Side-chain swaps in a minibinder against a Clostridium DUF1659 domain-containing protein

The surface covered by the binder consisted of one helix of the target, the loop leading into it and part of a neighboring strand. It presented a mixture of hydrophobic, polar and charged side chains. The target was a DUF1659 domain-containing protein from Clostridium, and the sequence used may represent a single domain of it.

Target sequence: MTESILTRISLEVEYKAGLDKEGKDVFKKQSFIGIKEDASDEALCIIGNSIGDVLDTQIYRVSKGLKYELINL

The starting design was an 84-residue helical minibinder: DSSFMRIVKSSTRRLIKWAVRKIGERRGEPILAKQLSEKEREEVINEVFNMVTIALPVEEYGISLEEMRKLVEEILEKIIREEQ

Structure prediction before any mutation:
């Protein structure tokens, strides 16, 4: 019997980090792990967007990442 | 301030403003943080403290829960002063 177990929740934030040699946008990602299972999506979105204040840039995308471990019992 | 501490402070500030706005919606009118009753003030502090500590690993970065709660209180007071 195979079961999936949630092992990690991450807050992932993409932001504009400048231009490449050809003048195209460069995006970077900041990730936080160890988020508790009961964290609300609204809180995570607010927190993710707050990172733009620190980096003085516009946040492109805020995502919640879920990682599952698959185990045989 | 470390980068993580700046993220905590910025997140906390945004969450406080969101919580005050929710109280305004509950009252049926926009309000300022300085207009919070004592009970509403405690509600904001508790809710924001819970949201931050659930969503950010503050203790892993060396911020005790007591320190985090005091930080929420301090940022709320700063917002109130800015409204003067």
């Amino acid at each position: 019997m195979t079961e999936s177990i949630l092992t990690r929740i991450s807050l992932e934030v993409e932001y504009k980090a400048g231009l490449d040699k050809e003048g195209k946008d460069v995006f970077k990602k900041q990730s936080f792990i160890g988020i508790k299972e009961d964290a609300s999506d609204e809180a995570l979105c607010i927190i993710g967007n707050s990172i733009g204040d620190v980096l003085d840039t516009q946040i492109y995308r805020v995502s919640k990442g879920l990682k599952y471990e698959l185990i045989n019992l | 301030d470390s980068s993580f501490m700046r993220i905590v402070k910025s997140s906390t500030r945004r969450l406080i403003k969101w919580a005050v706005r929710k109280i305004g919606e509950r009252r049926g009118e926009p309000i300022l943080a300085k207009q919070l009753s004592e009970k509403e003030r405690e509600e904001v502090i508790n809710e924001v403290f819970n949201m931050v500590t659930i969503a950010l690993p503050v203790e892993e970065y060396g911020i005790s829960l007591e320190e985090m709660r005091k930080l929420v209180e301090e940022i709320l007071e700063k917002i109130i002063r800015e409204e003067q």

All structures were models, and whether a swap strengthened, weakened or preserved binding was computed rather than measured. Each mutant was made from, and compared with, the best design at that point, called the incumbent.

1. Introducing S10A left predicted binding steady. In the binder's first helix, S10 had hydrogen-bonded to target D53 and to the backbone of target S50. Alanine, which has no hydroxyl, only grazed those residues and target V54. The serine's hydrogen bonds apparently added little, or alanine's preference for helices offset their loss. The starting design remained the incumbent.

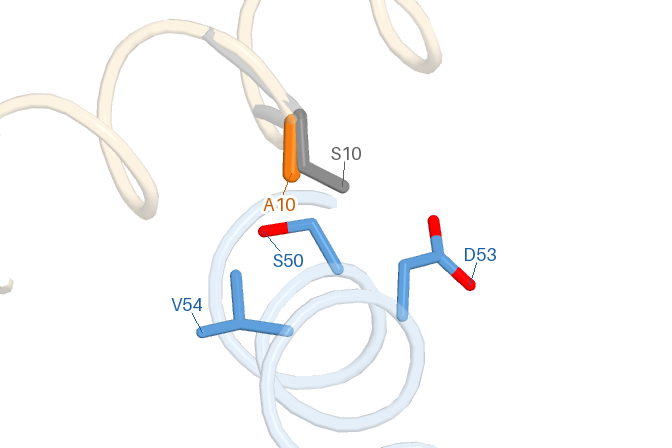
S10A beside target S50, D53 and V54, with the old side chain in gray, the new one in orange and target residues in blue. Only one of the repeated predictions is pictured each time, with dashes for its possible hydrogen bonds; the text follows the consensus of the predictions, so the two can differ.

2. R6Y and S11L were examined together, and the prediction was greatly reduced binding. Both positions lay in the first helix, where R6 had rested against target V54, while S11 had packed against target I47 and hydrogen-bonded to target S50. The mutant could not be placed reliably on the target, so its contacts were unknown. Leucine may have crowded the target helix, but the loss could not be assigned to either swap, and neither was kept.

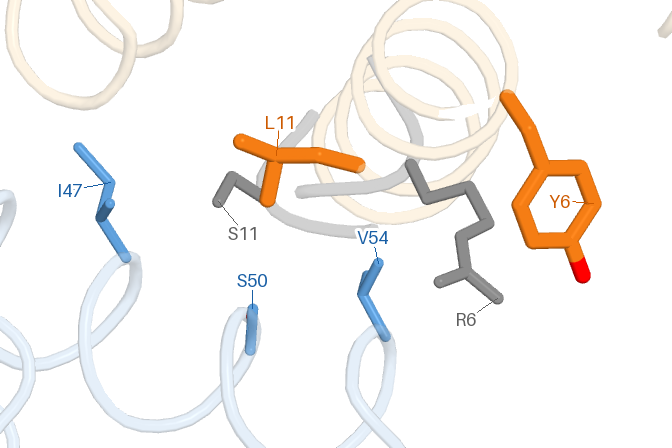
R6Y and S11L with target I47, S50 and V54.

3. Versus the incumbent, S11Y was predicted to bind far worse. The small serine had sat against target I47 and S50, whereas the tyrosine mutant had no dependable bound structure. Tyrosine also carries a hydroxyl, but at the far end of a large ring. The likely explanation was a lack of room where the binder's first helix met the target helix, and S11 was retained.

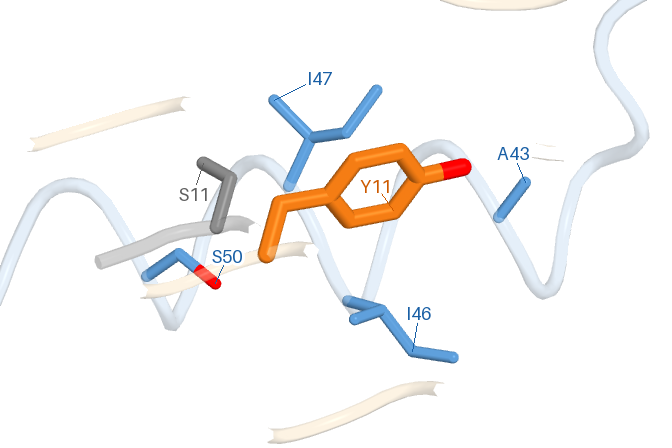
S11Y with target A43, I46, I47 and S50.

4. In the model, R6W made the binder less sticky toward the target. Arginine had lain against target V54, and no trustworthy placement emerged with tryptophan. Although that partner was hydrophobic, a rigid aromatic ring seemed a poor substitute for a long, flexible chain with a charged tip. The swap was dropped.

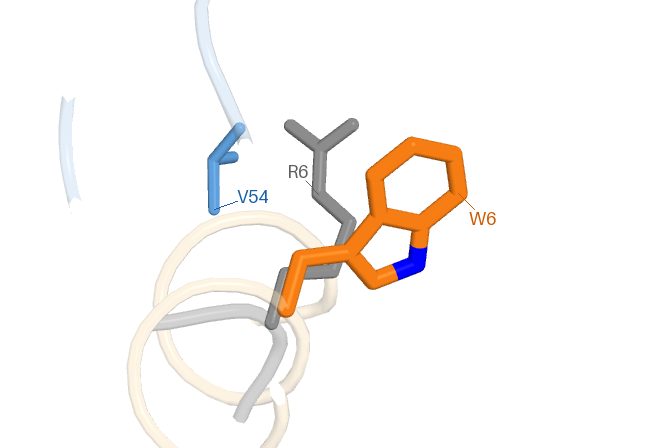
R6W with target V54.

5. Binding was computed for the mutant carrying F4N and L56Y, and the result was a large loss relative to the incumbent. F4, early in the first helix, had only brushed target F32. L56, in the loop after the second helix, had packed against target F32 and I47. The mutant's binding mode was unresolved. Both swaps brought polar groups toward a hydrophobic patch, and tyrosine added bulk, so either could have been responsible. Neither was carried forward.

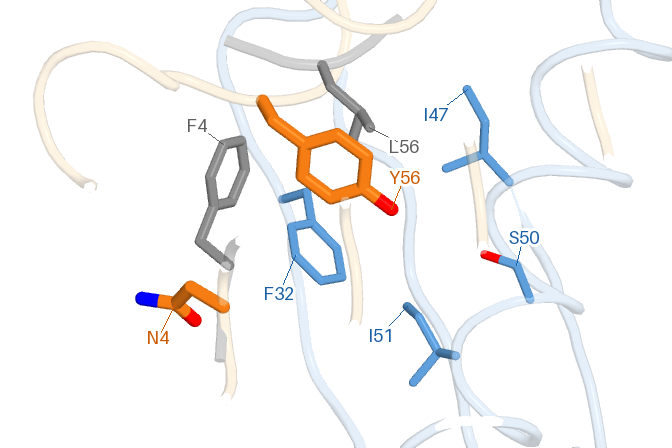
F4N and L56Y with target F32, I47, S50 and I51.

6. Introducing A55Y loosened predicted binding. This alanine in the binder's second helix had made glancing contact with target I35, L44 and I47. The tyrosine mutant could not be positioned with confidence, which suggested that the space among those hydrophobic residues did not suit a large ring with a polar tip. The incumbent was unchanged.

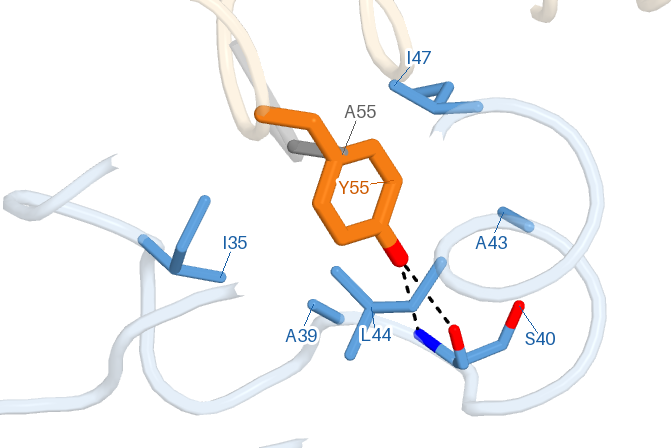
A55Y with target I35, A39, S40, A43, L44 and I47.

7. R14N was examined next, and the prediction was essentially no effect on binding. In the first helix, R14 had packed against target N49 and S50 and formed a salt bridge with target D53. Asparagine hydrogen-bonded to target S50 and D53 instead, while binder S11 lost its hydrogen bond to target S50. One polar arrangement appeared to substitute for another, implying that the salt bridge was replaceable. The incumbent kept R14.

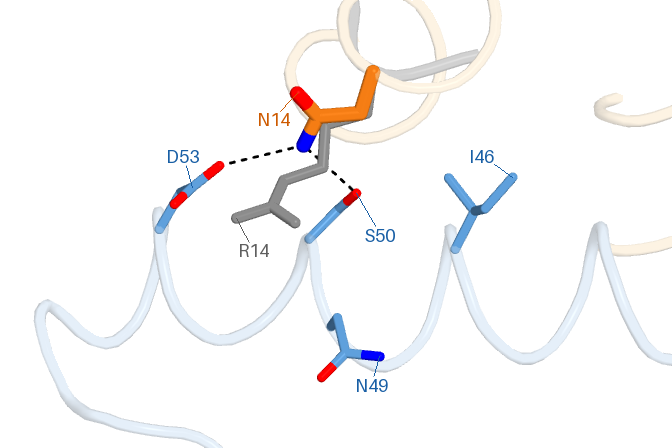
R14N with target I46, N49, S50 and D53.

8. Compared with the incumbent, R6I was expected to bind worse. No reliable complex showed whether isoleucine preserved the arginine's contact with target V54. Together with R6W, the result suggested that hydrophobicity alone was insufficient at binder position 6. Arginine's reach, flexibility or polar end may have mattered, and it stayed in place.

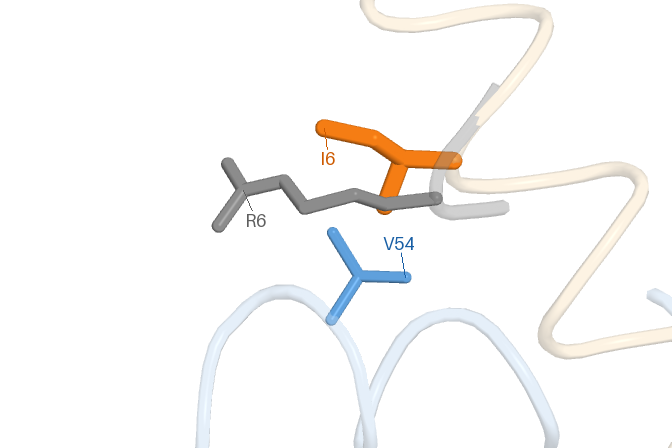
R6I with target V54.

9. I54N rendered the modelled binder stickier toward the target. In the binder's second helix, I54 had formed a backbone-to-backbone hydrogen bond with target K36 and packed against K36, D38 and A39 in the target loop. Asparagine made the same contacts, so these did not explain the gain. A polar amide may simply have been more comfortable than a hydrocarbon beside the charged lysine and aspartate. This mutant became the incumbent.

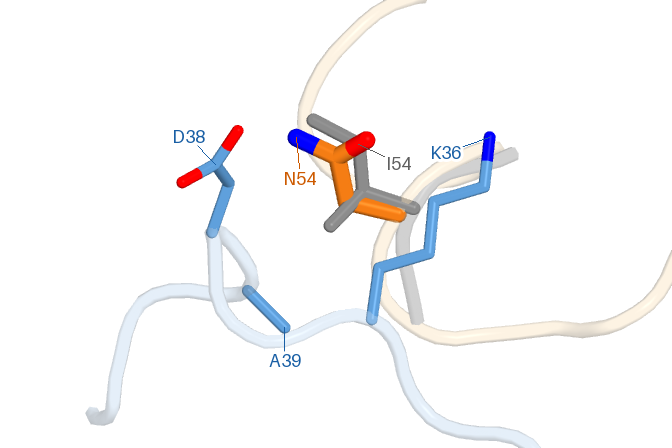
I54N with target K36, D38 and A39.

10. Binding was computed for S3F combined with S10A, and the result was a gain over the incumbent. Near the start of the first helix, S3 had scarcely reached target V54, whereas phenylalanine packed against target V54 and L55. A10 again gave up the serine's hydrogen bonds to target S50 and D53, and binder I7 lost its packing against target V54. Because S10A alone had been neutral, albeit in the starting design, the gain probably came from the ring covering hydrophobic surface at the end of the target helix. Both swaps joined I54N in the new incumbent.

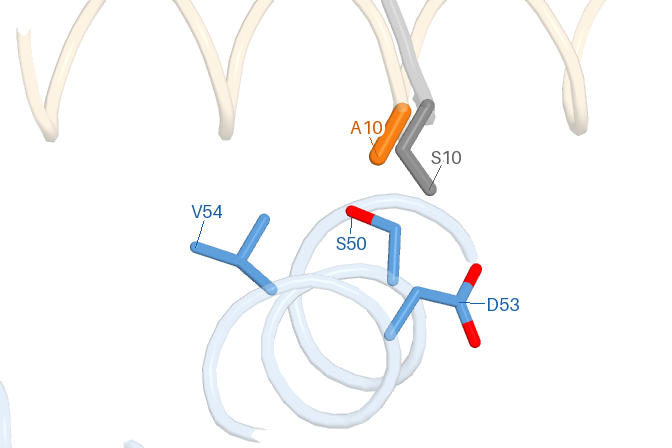
S10A with target S50, D53 and V54.

11. Introducing N54R tightened predicted binding. Arginine preserved the asparagine's backbone hydrogen bond with target K36 and its packing against target K36, D38 and A39, and it added a salt bridge with D38. That charge pairing was the likeliest source of the improvement. The progression from isoleucine to asparagine to arginine was consistent with a site that preferred a polar residue, especially one complementary to the aspartate. R54 was carried forward with F3 and A10.

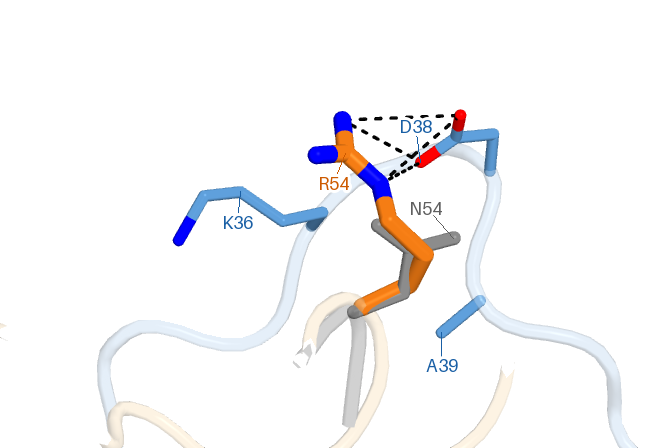
N54R with target K36, D38 and A39.

12. For F4V, the prediction was no appreciable change in binding. In the incumbent, binder F4 now packed against F32 on the target strand, while the shorter valine made no persistent contact with the target. The contact between the aromatic rings therefore seemed dispensable in this background. With no advantage to the swap, F4 was retained.

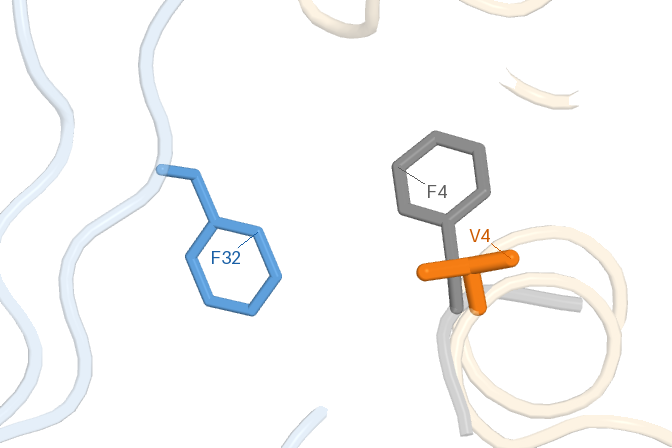
F4V with target F32.

13. Versus the incumbent, Y61W was predicted to bind about equally well. Y61, in a binder loop, had only skimmed target F32. The larger tryptophan packed against it, but binder F4 ceased to do so. The mutant may thus have traded one aromatic partner of F32 for another without net benefit, and it was not adopted.

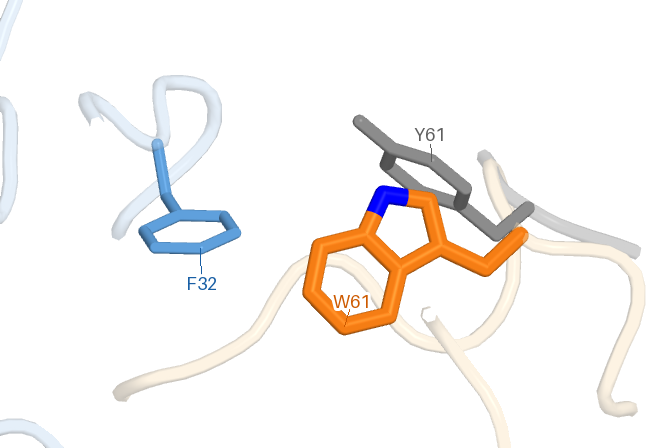
Y61W with target F32.

14. W18Y left the modelled binder neither more nor less sticky toward the target. W18, in the first helix, had lain against target E42 and I46. Tyrosine maintained that packing and hydrogen-bonded to E42. Either ring appeared adequate to cover this part of the target helix, and the hydrogen bond may have gained little in competition with water. The incumbent kept W18.

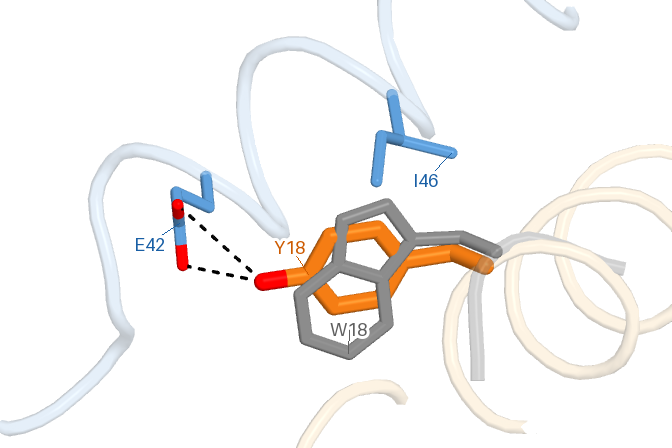
W18Y with target E42 and I46.

15. Binding was computed for the mutant carrying A55V and P57N, and the result was parity with the incumbent. Binder A55 had packed against target L44, and valine extended this to target I35, A43 and I47. In the following binder loop, P57 had lightly touched target I33 and G34, whereas asparagine held no stable contact. Binder F4 also lost its packing against target F32. Gains and losses may have cancelled, or each may have been negligible. Position 55 seemed to accommodate valine more readily than tyrosine, but neither swap was kept.

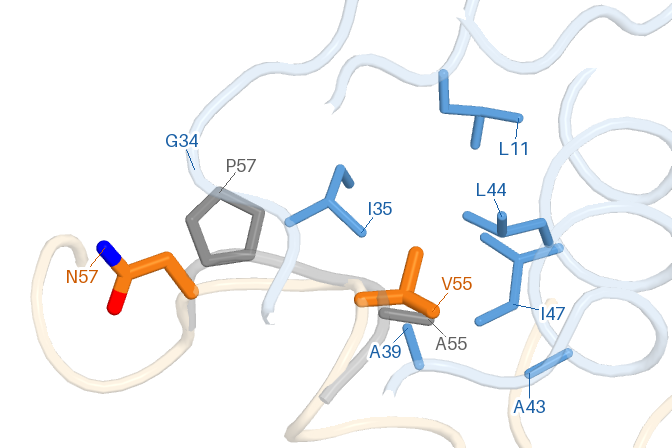
A55V and P57N with target residues including G34, I35, A43, L44 and I47.

16. With E60H introduced, predicted binding held steady. E60, in a binder loop, had been in marginal contact with target G34, and histidine found no lasting partner on the target. Binder R54 also stopped packing against target D38, without evident cost. Position 60 appeared peripheral to the interface, and the incumbent stood.

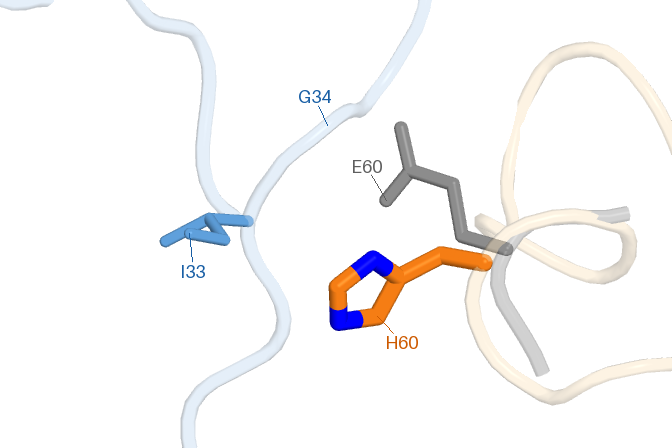
E60H with target I33 and G34.

17. S11T and R14K were examined together, and the prediction was sharply reduced binding. Threonine still packed against target I47 but lacked the serine's hydrogen bond to target S50. Lysine kept the salt bridge with target D53 and the contact with target S50, but lost the arginine's packing against target I46. Binder R54 no longer packed against target D38.

The contacts did not fully explain so large a loss, since the S11 hydrogen bond had disappeared harmlessly in mutant 7, as had the R54 packing in mutant 16. Threonine's branched side chain may have fitted poorly between the helices, in keeping with the other enlargements of binder position 11, but neither swap was tested alone. Both were discarded.

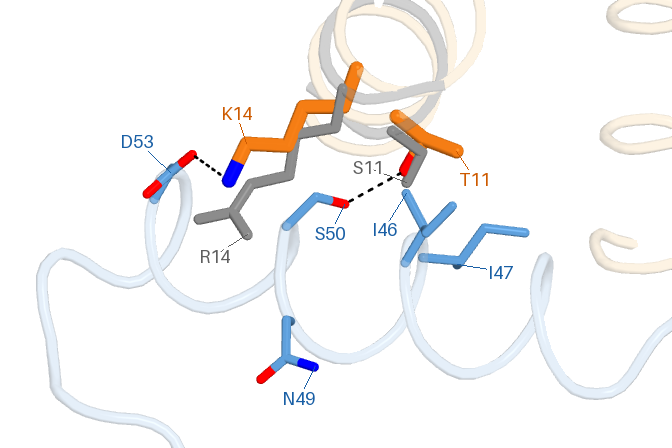
S11T and R14K with target I46, I47, N49, S50 and D53.

18. Against the incumbent, E60W was expected to bind about as well. Tryptophan packed against I33 and G34 in the target loop, where glutamate had barely reached G34. As with histidine, altering the contacts at this position made little difference, which suggested that extra packing at this edge was worth little. The swap was not carried forward.

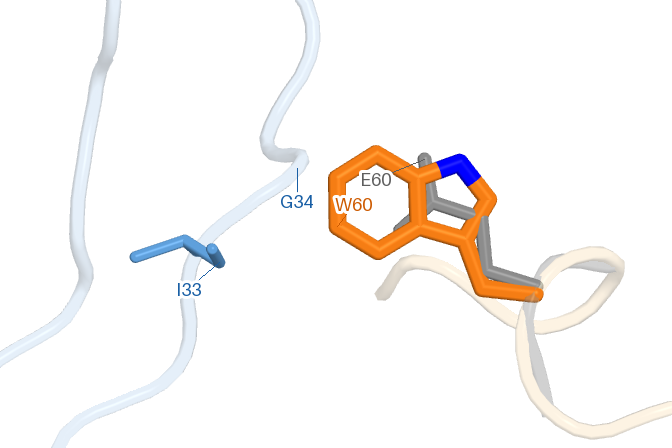
E60W with target I33 and G34.

The best design overall was mutant 11, which differed from the start by S3F, S10A and I54R. It was predicted to bind far better than the starting design, and its interface was modelled with confidence.

Final sequence: DSFFMRIVKASTRRLIKWAVRKIGERRGEPILAKQLSEKEREEVINEVFNMVTRALPVEEYGISLEEMRKLVEEILEKIIREEQ

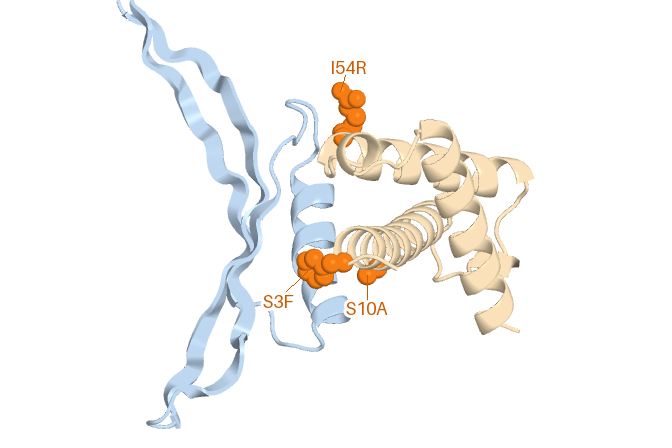
The whole final complex, with the target in pale blue, the binder in pale orange and the side chains that differ from the start as orange spheres.

Taken together, the predictions favored a binder that covered the hydrophobic face of the target helix and met the nearby charges with polar side chains. In the final model, binder I7 lay against target F32 and I51, binder L15 against target I46 and I47, and binder M51 and L56 against target A43 and I47, respectively. None of these was swapped alone, so their roles rested mainly on the modelled structure. The improvements pointed to a large hydrophobic residue such as phenylalanine at binder position 3, over target V54 and L55, and to a polar residue at binder position 54, preferably arginine paired with target D38.

Elsewhere on the binder, the predictions favored keeping arginine at position 6 and a small serine at position 11. Position 14 accepted arginine or asparagine as a partner for target D53, position 18 accepted tryptophan or tyrosine, and position 55 suited a small hydrophobic side chain. Positions 10, 60 and 61 tolerated the swaps tried. The changes to avoid were tryptophan or isoleucine at position 6 and tyrosine at position 11 or 55, along with the pairs R6Y with S11L, F4N with L56Y, and the seemingly conservative S11T with R14K.